Scientist: The target is an acylphosphatase from Hyphomicrobiales: MTTDPLTVHVAIEGRVQGVGYRAWCADEAAARDLSGWVRNVTGGAVEAVFTGPSDSVVDMLDALWHGPPFARVSLIRDLEAAEPASGAFAVRESA

The starting minibinder is: SEEELQRKKKQLAGIVKFFKGMVKEAKKKGDKERARQAANTLKLISRNHLKDSPLGEELLEMLPDDLTFDELIDVLDEMIKRLEQ

The predicted pose of the binder on its target:
């Protein structure tokens, strides 16, 4: 597996708001040295962008299915392509 | 470019091999949901990785929902074969 950069833009659906998902997501992304952001969106989903080495992004995407203890992820959907992120991973204001 | 496409194909082949291992482990445990999650994640990666190539859409069509463990493993083997050509 190579380490060429990969950027993904996803909606995470399920019981993912009000359960600490964003804080958990930011901690896990930072632990993998990923750039990007995460936020809640109207309708109950969590939206995120991850940029980094492809193996780290793949591992992060797999981790999203677990979440913090009271989260229940039902689906992860791809969204429109996003510009690659840089800098520290951030929690953004809800949309 | 043809050189960039071959590099991306090689990278994606390695990623597919990783997911094949995950599906084999899911099969050992009878964990159908885990295999479905792995397939979903691979679809996301394939779309992003080959977005400017018709190969990307072709690979996505190979991964329909509701495959059995063995069908999924066979599809992943075929994906690897095509990507390594």
């Amino acid at each position: 597996m190579t380490t060429d950069p990969l950027t993904v833009h996803v909606a995470i659906e399920g019981r993912v708001q009000g359960v600490g998902y964003r804080a958990w997501c930011a901690d896990e992304a930072a632990a993998r040295d990923l750039s990007g952001w995460v936020r809640n969106v109207t309708g109950g989903a969590v939206e995120a962008v991850f940029t980094g080495p492809s193996d780290s992004v793949v591992d992060m995407l797999d981790a999203l299915w677990h979440g913090p203890p009271f989260a229940r992820v039902s689906l992860i959907r791809d969204l429109e392509a996003a510009e690659p992120a840089s800098g520290a991973f951030a929690v953004r204001e809800s949309a | 470019s043809e050189e960039e496409l071959q590099r991306k194909k090689k990278q994606l082949a390695g990623i597919v091999k990783f997911f094949k291992g995950m599906v084999k482990e899911a099969k050992k445990k009878g964990d159908k949901e885990r295999a479905r999650q792995a397939a979903n994640t691979l679809k996301l990666i394939s779309r992003n990785h080959l977005k400017d190539s018709p190969l990307g859409e072709e690979l996505l069509e190979m991964l329909p929902d509701d495959l059995t463990f063995d069908e999924l493993i066979d599809v992943l083997d075929e994906m690897i074969k095509r990507l390594e050509q």

All structures and changes in binding here are predictions, not measurements.

What's the likely effect of Q11F/R34V in the binder?

Colleague: Likely a large loss in binding. Q11, on binder helix 1, hydrogen-bonds to the backbone of target D4, and R34, on helix 2, forms a salt bridge with target D62. Neither hydrophobic replacement can make those bonds, but the variant can't be placed reliably, and either could be responsible.

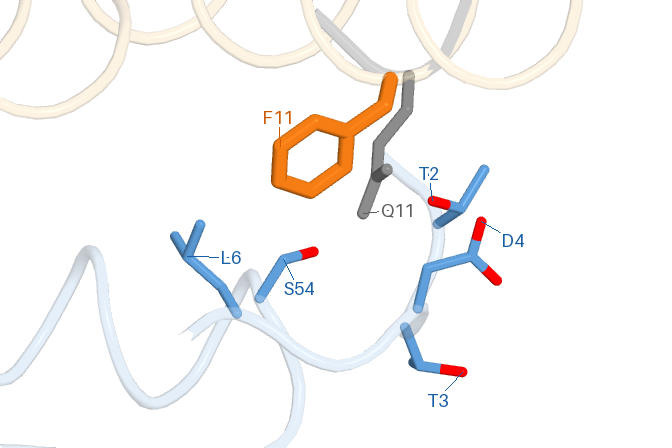
Q11F overlaid on the earlier pose near target T2, T3 and D4, with the old side chain gray, the new one orange and target residues blue. These views use one predicted model apiece and draw its polar contacts as dashes; only those that persist from model to model count as bonds in the text.

Scientist: True or false: Q37M/N48T would outperform the running best.

Colleague: False, it is predicted to underperform badly. On helix 2, Q37 rests against target W65 and N48 against target V8. Both amides are removed together and no dependable binding arrangement emerges, so their effects can't be separated.

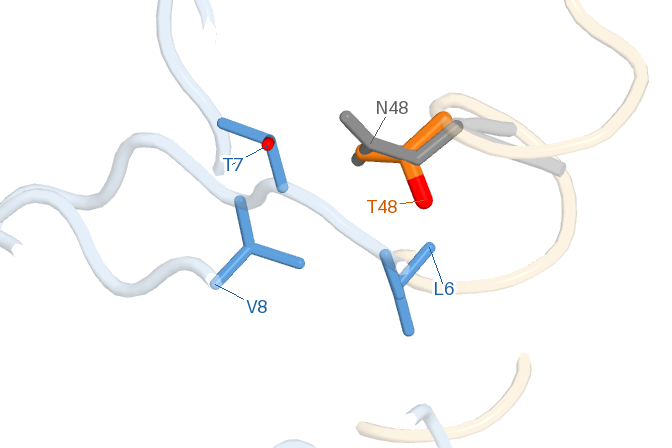
N48T overlaid on the earlier pose, near target L6, T7 and V8.

Scientist: If T41I were made, would binding suffer?

Colleague: Yes, predicted binding suffers greatly. T41, on helix 2, touches target L61 and hydrogen-bonds to target W65. Isoleucine adds bulk and lacks the hydroxyl, which may matter in these surroundings, though its placement is too uncertain to tell.

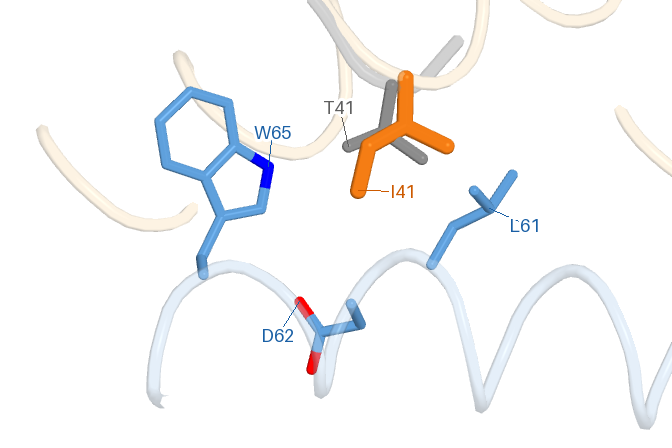
T41I beside target L61, D62 and W65.

Scientist: Does I15M/L44W favour binding or disfavour it?

Colleague: The prediction is that it disfavours it. I15, on helix 1, meets target V58, while L44, on helix 2, lies against target V10, I76, R77 and D78. Tryptophan may be too bulky there, but the new contacts are uncertain and methionine could contribute too.

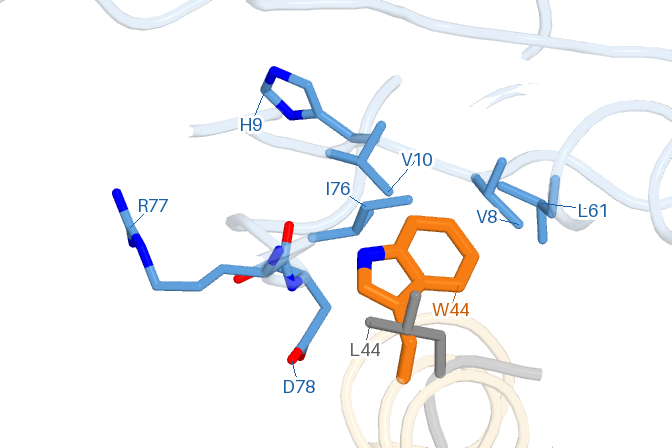
L44W overlaid on the earlier pose, among target V10, I76, R77 and D78.

Scientist: Does R47H improve complementarity at the interface?

Colleague: No, computed binding is about unchanged. On helix 2, a salt bridge with target D78 becomes a hydrogen bond. Binder N48 also gains a hydrogen bond to that aspartate, perhaps compensating, while binder Q11 stops packing against target D4.

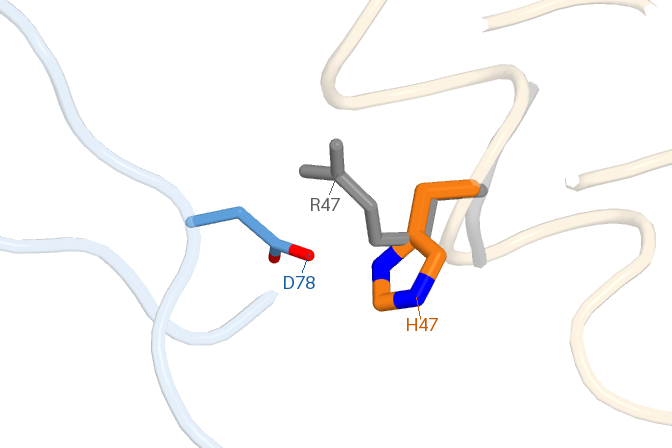
R47H beside target D78.

Scientist: Is Q37V worse at binding than the running best?

Colleague: Yes, it is predicted to be far worse. Short, branched valine may fail to reproduce glutamine's contact with target W65, and it suits helices less well. There is no trustworthy pose to confirm either explanation.

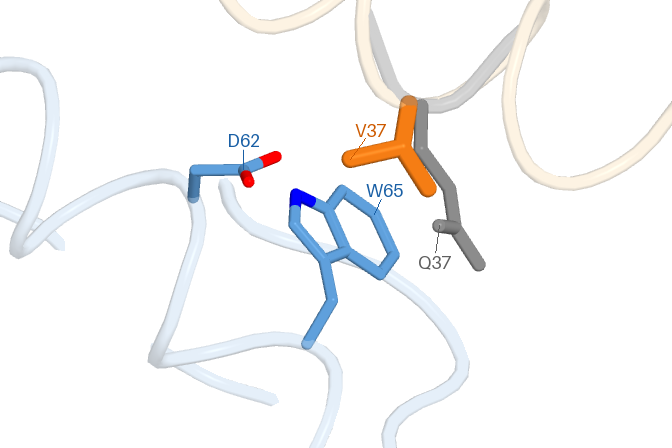
Q37V overlaid on the earlier pose, near target D62 and W65.

Scientist: What's the likely effect of G14M?

Colleague: Likely no real change. G14, on helix 1, has no steady contact with the target, and methionine only grazes target T2, apparently burying too little surface to matter.

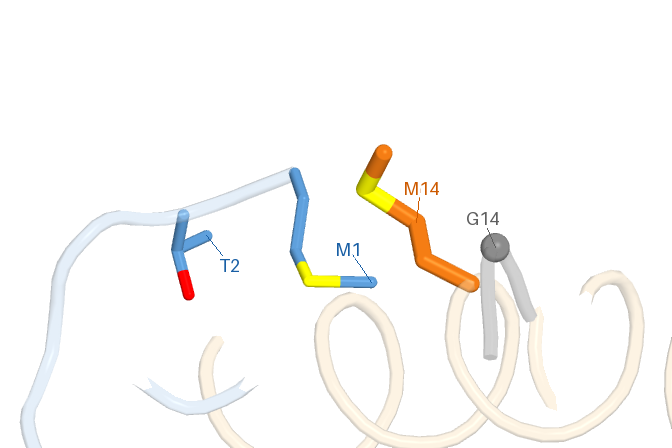
G14M near target M1 and T2.

Scientist: True or false: R7A would outperform the running best.

Colleague: False, the two are expected to tie. Alanine removes helix 1's salt bridge with target D4, and binder Q11 loses its packing there, suggesting these contacts contribute little. The starting design remains the running best.

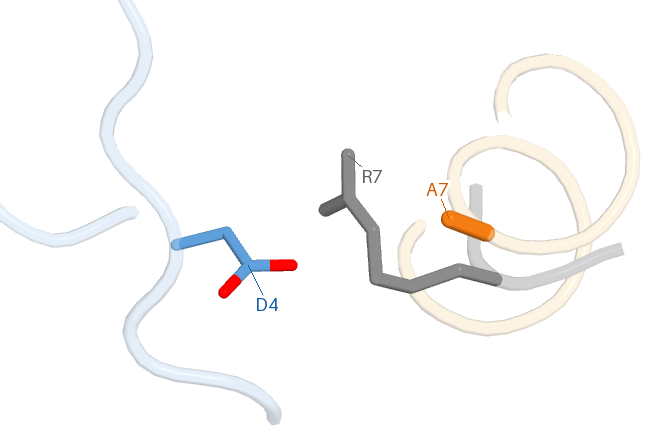
R7A beside target D4.

Scientist: If F18R were made, would binding suffer?

Colleague: No, predicted binding improves greatly. F18, on helix 1, lies against target M1 and V58, whereas arginine forms a salt bridge with target D59. That charge pairing plausibly drives the gain. Binder N48 also gains a hydrogen bond to target D78, while binder Q11 loses packing against target D4. F18R is carried forward.

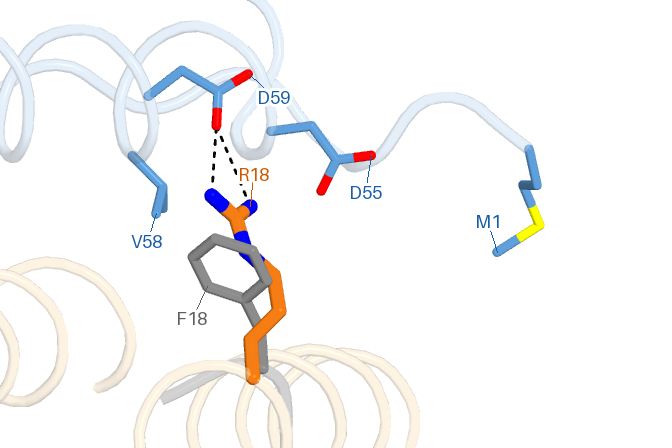
F18R among target M1, D55, V58 and D59.

Scientist: Does Q37M, added to that, favour binding or disfavour it?

Colleague: It strongly disfavours it in the prediction. Methionine keeps the contact with target W65 and reaches target I76, but the binder shifts. Binder M22 and R34 gain contacts with target D62 and W65 respectively, while binder N40's packing and T41's hydrogen bond with that tryptophan disappear, as does binder I45's contact with target V58. Glutamine may help seat the helix.

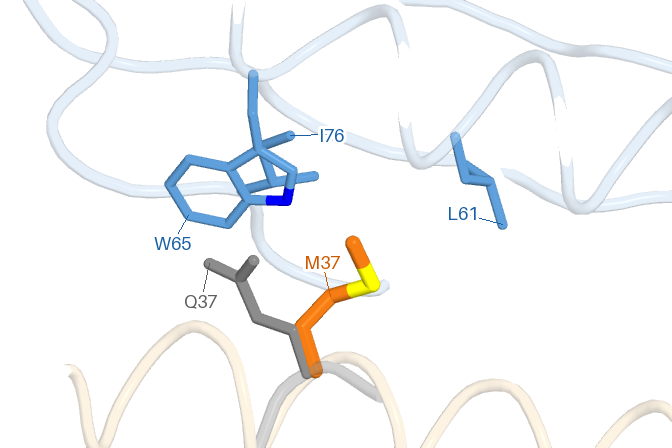
Q37M near target L61, W65 and I76, with the old binder overlaid on the new pose.

Scientist: Does R18L improve complementarity?

Colleague: No, modelled binding worsens sharply. Leucine touches target D55 and V58 but cannot pair with target D59. Binder Q11 gains a hydrogen bond to the backbone of target D4, yet binder N40, I45 and N48 all lose packing. Like phenylalanine, leucine seems a poor substitute for a positive charge here.

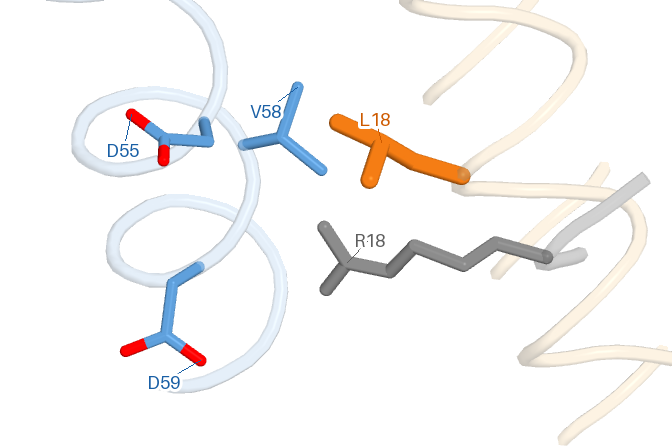
R18L beside target D55, V58 and D59.

Scientist: Is L44F/N48E worse at binding than the running best?

Colleague: Yes, far worse by prediction, with no reliable placement. L44 touches target V10 and D78, while N48 touches target V8 and hydrogen-bonds to target D78. Phenylalanine might crowd the site, or glutamate might repel the aspartate.

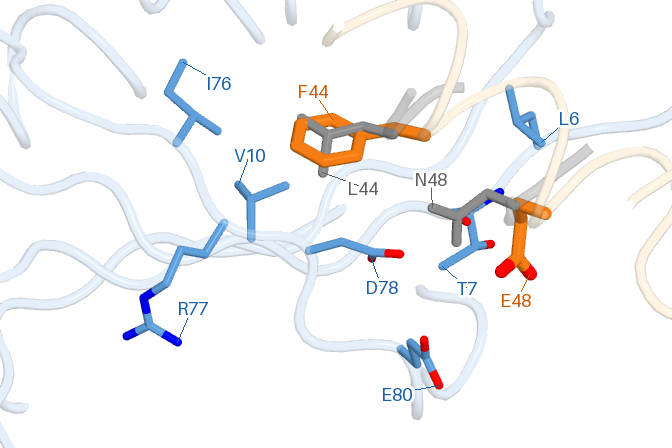
L44F/N48E near target L6, V10, I76 and D78.

Scientist: What's the likely effect of L44I?

Colleague: Likely a large gain in binding. Isoleucine keeps leucine's contacts with target V10 and D78 and adds target V8 and I76. The two side chains are the same size, so branching nearer the backbone probably fits these target strands better. L44I joins F18R in the running best.

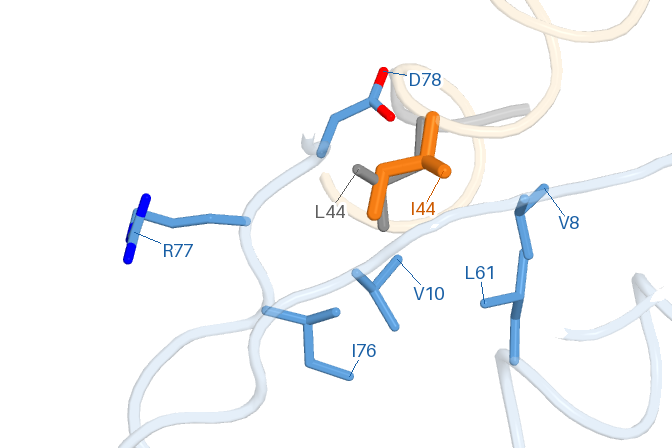
L44I among target V8, V10, I76 and D78.

Scientist: True or false: Q11T/R18K would outperform the running best.

Colleague: False, a tie is predicted. Lysine preserves the salt bridge with target D59, consistent with charge being what counts. Q11 now bonds to the backbone of target T2 and touches target D4; threonine instead touches the former and hydrogen-bonds to the latter. Neither replacement is kept.

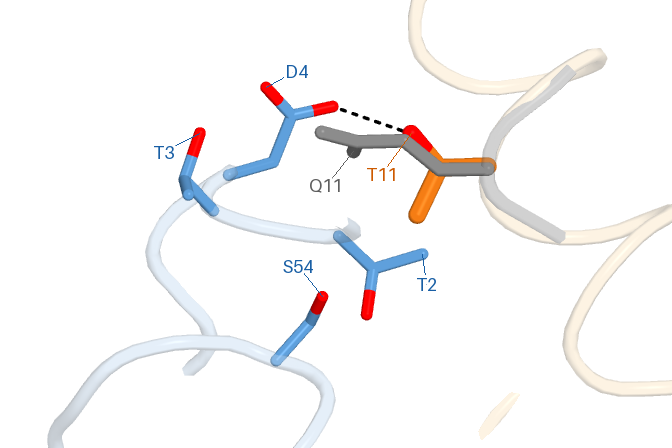
Q11T near target T2, T3 and D4.

Scientist: If R7L/N40D were made, would binding suffer?

Colleague: No, it is expected to hold steady. Leucine trades the salt bridge with target D4 for contact with target T3. On helix 2, aspartate stays against target W65 but loses asparagine's hydrogen bond to the backbone of target I76. Both bonds seem dispensable here, and the running best stands.

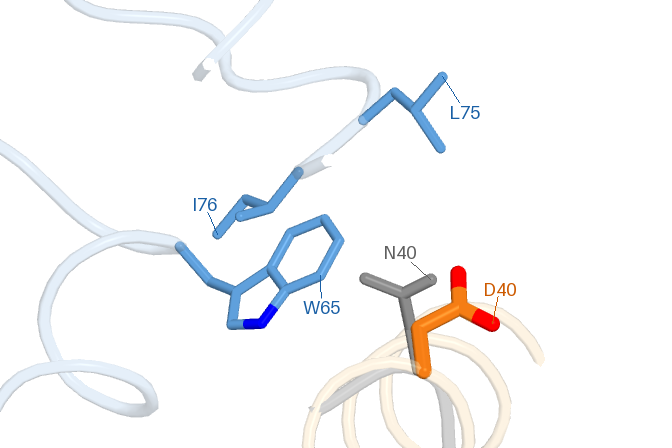
N40D beside target W65, L75 and I76.

Scientist: Does T41I/I45V favour binding or disfavour it?

Colleague: It favours it in the prediction, and both are kept. I41 gives up threonine's hydrogen bond but lies against target L61, D62 and W65. One helical turn along, V45 retains target V58 and exchanges target L61 for L6. Binder N40 gains a hydrogen bond to target W65, and binder I44 and H49 reach target L61 and L6 respectively.

T41I alone is strongly disfavoured in the starting design, so the smaller valine may make room for it. However, F18R and L44I are also present now and could explain the difference.

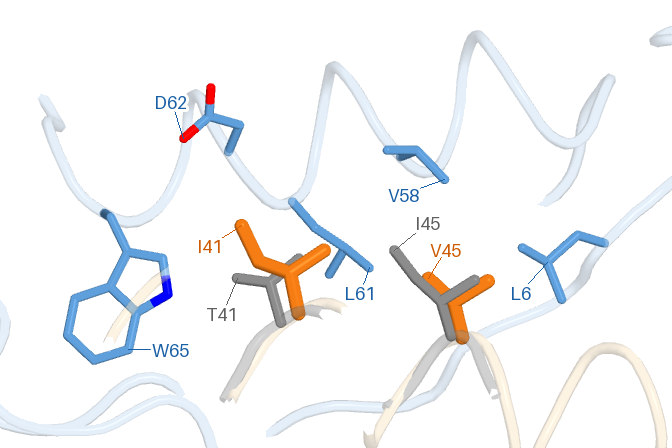
T41I/I45V among target L6, V58, L61, D62 and W65.

Scientist: Does R47L improve complementarity?

Colleague: No, computed binding worsens. Arginine forms a salt bridge with target D78 and a hydrogen bond to the backbone of target L79. Leucine merely brushes the aspartate, and binder I44 loses contact with target L61 and D78. Since histidine is tolerated in the starting design, a polar partner for that aspartate may be what matters.

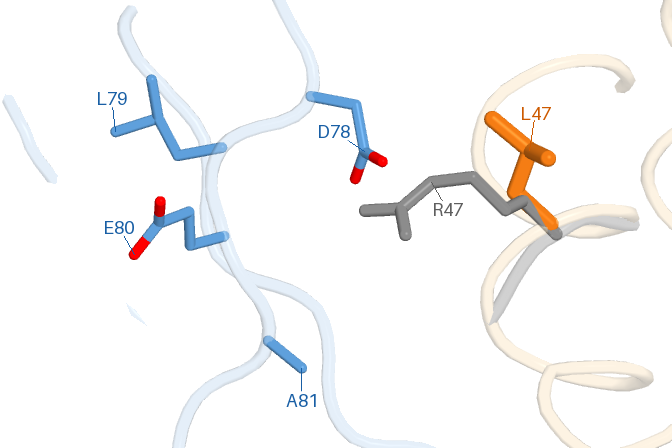
R47L near target D78, L79 and E80.

Scientist: Which design is best overall?

Colleague: The one carrying F18R/T41I/L44I/I45V, predicted to bind far better than the start, with a confidently modelled interface: SEEELQRKKKQLAGIVKRFKGMVKEAKKKGDKERARQAANILKIVSRNHLKDSPLGEELLEMLPDDLTFDELIDVLDEMIKRLEQ

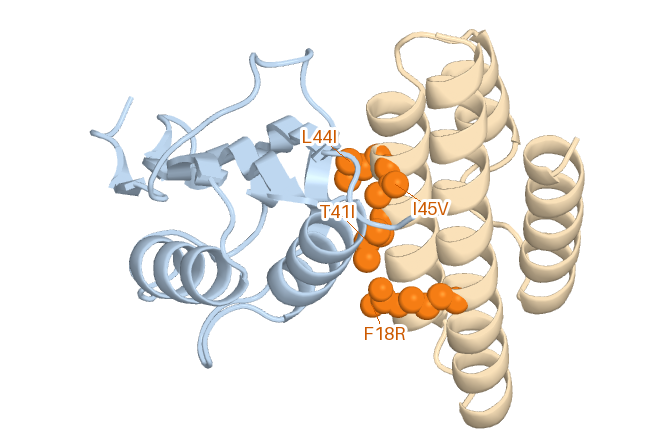
The final complex, with the target pale blue, the binder pale orange and side chains that differ from the start as orange spheres.

Scientist: What does this target want from a binder?

Colleague: The predictions favour a closely fitted aliphatic patch on helix 2: isoleucine at 44 against target V8, V10, L61 and I76, with isoleucine at 41 and valine at 45 as a pair. Around it, they favour a positive charge at binder position 18 for target D59, glutamine at 37 against target W65, and arginine or another hydrogen-bonding side chain at 47 for target D78. Binder positions 7, 14 and 40 appear more forgiving.

They argue against hydrophobic residues at binder positions 18, 37 and 47, and against T41I alone in the starting design. Aromatics at 44, and replacing binder R34 or N48, also look risky, though that evidence comes only from paired replacements.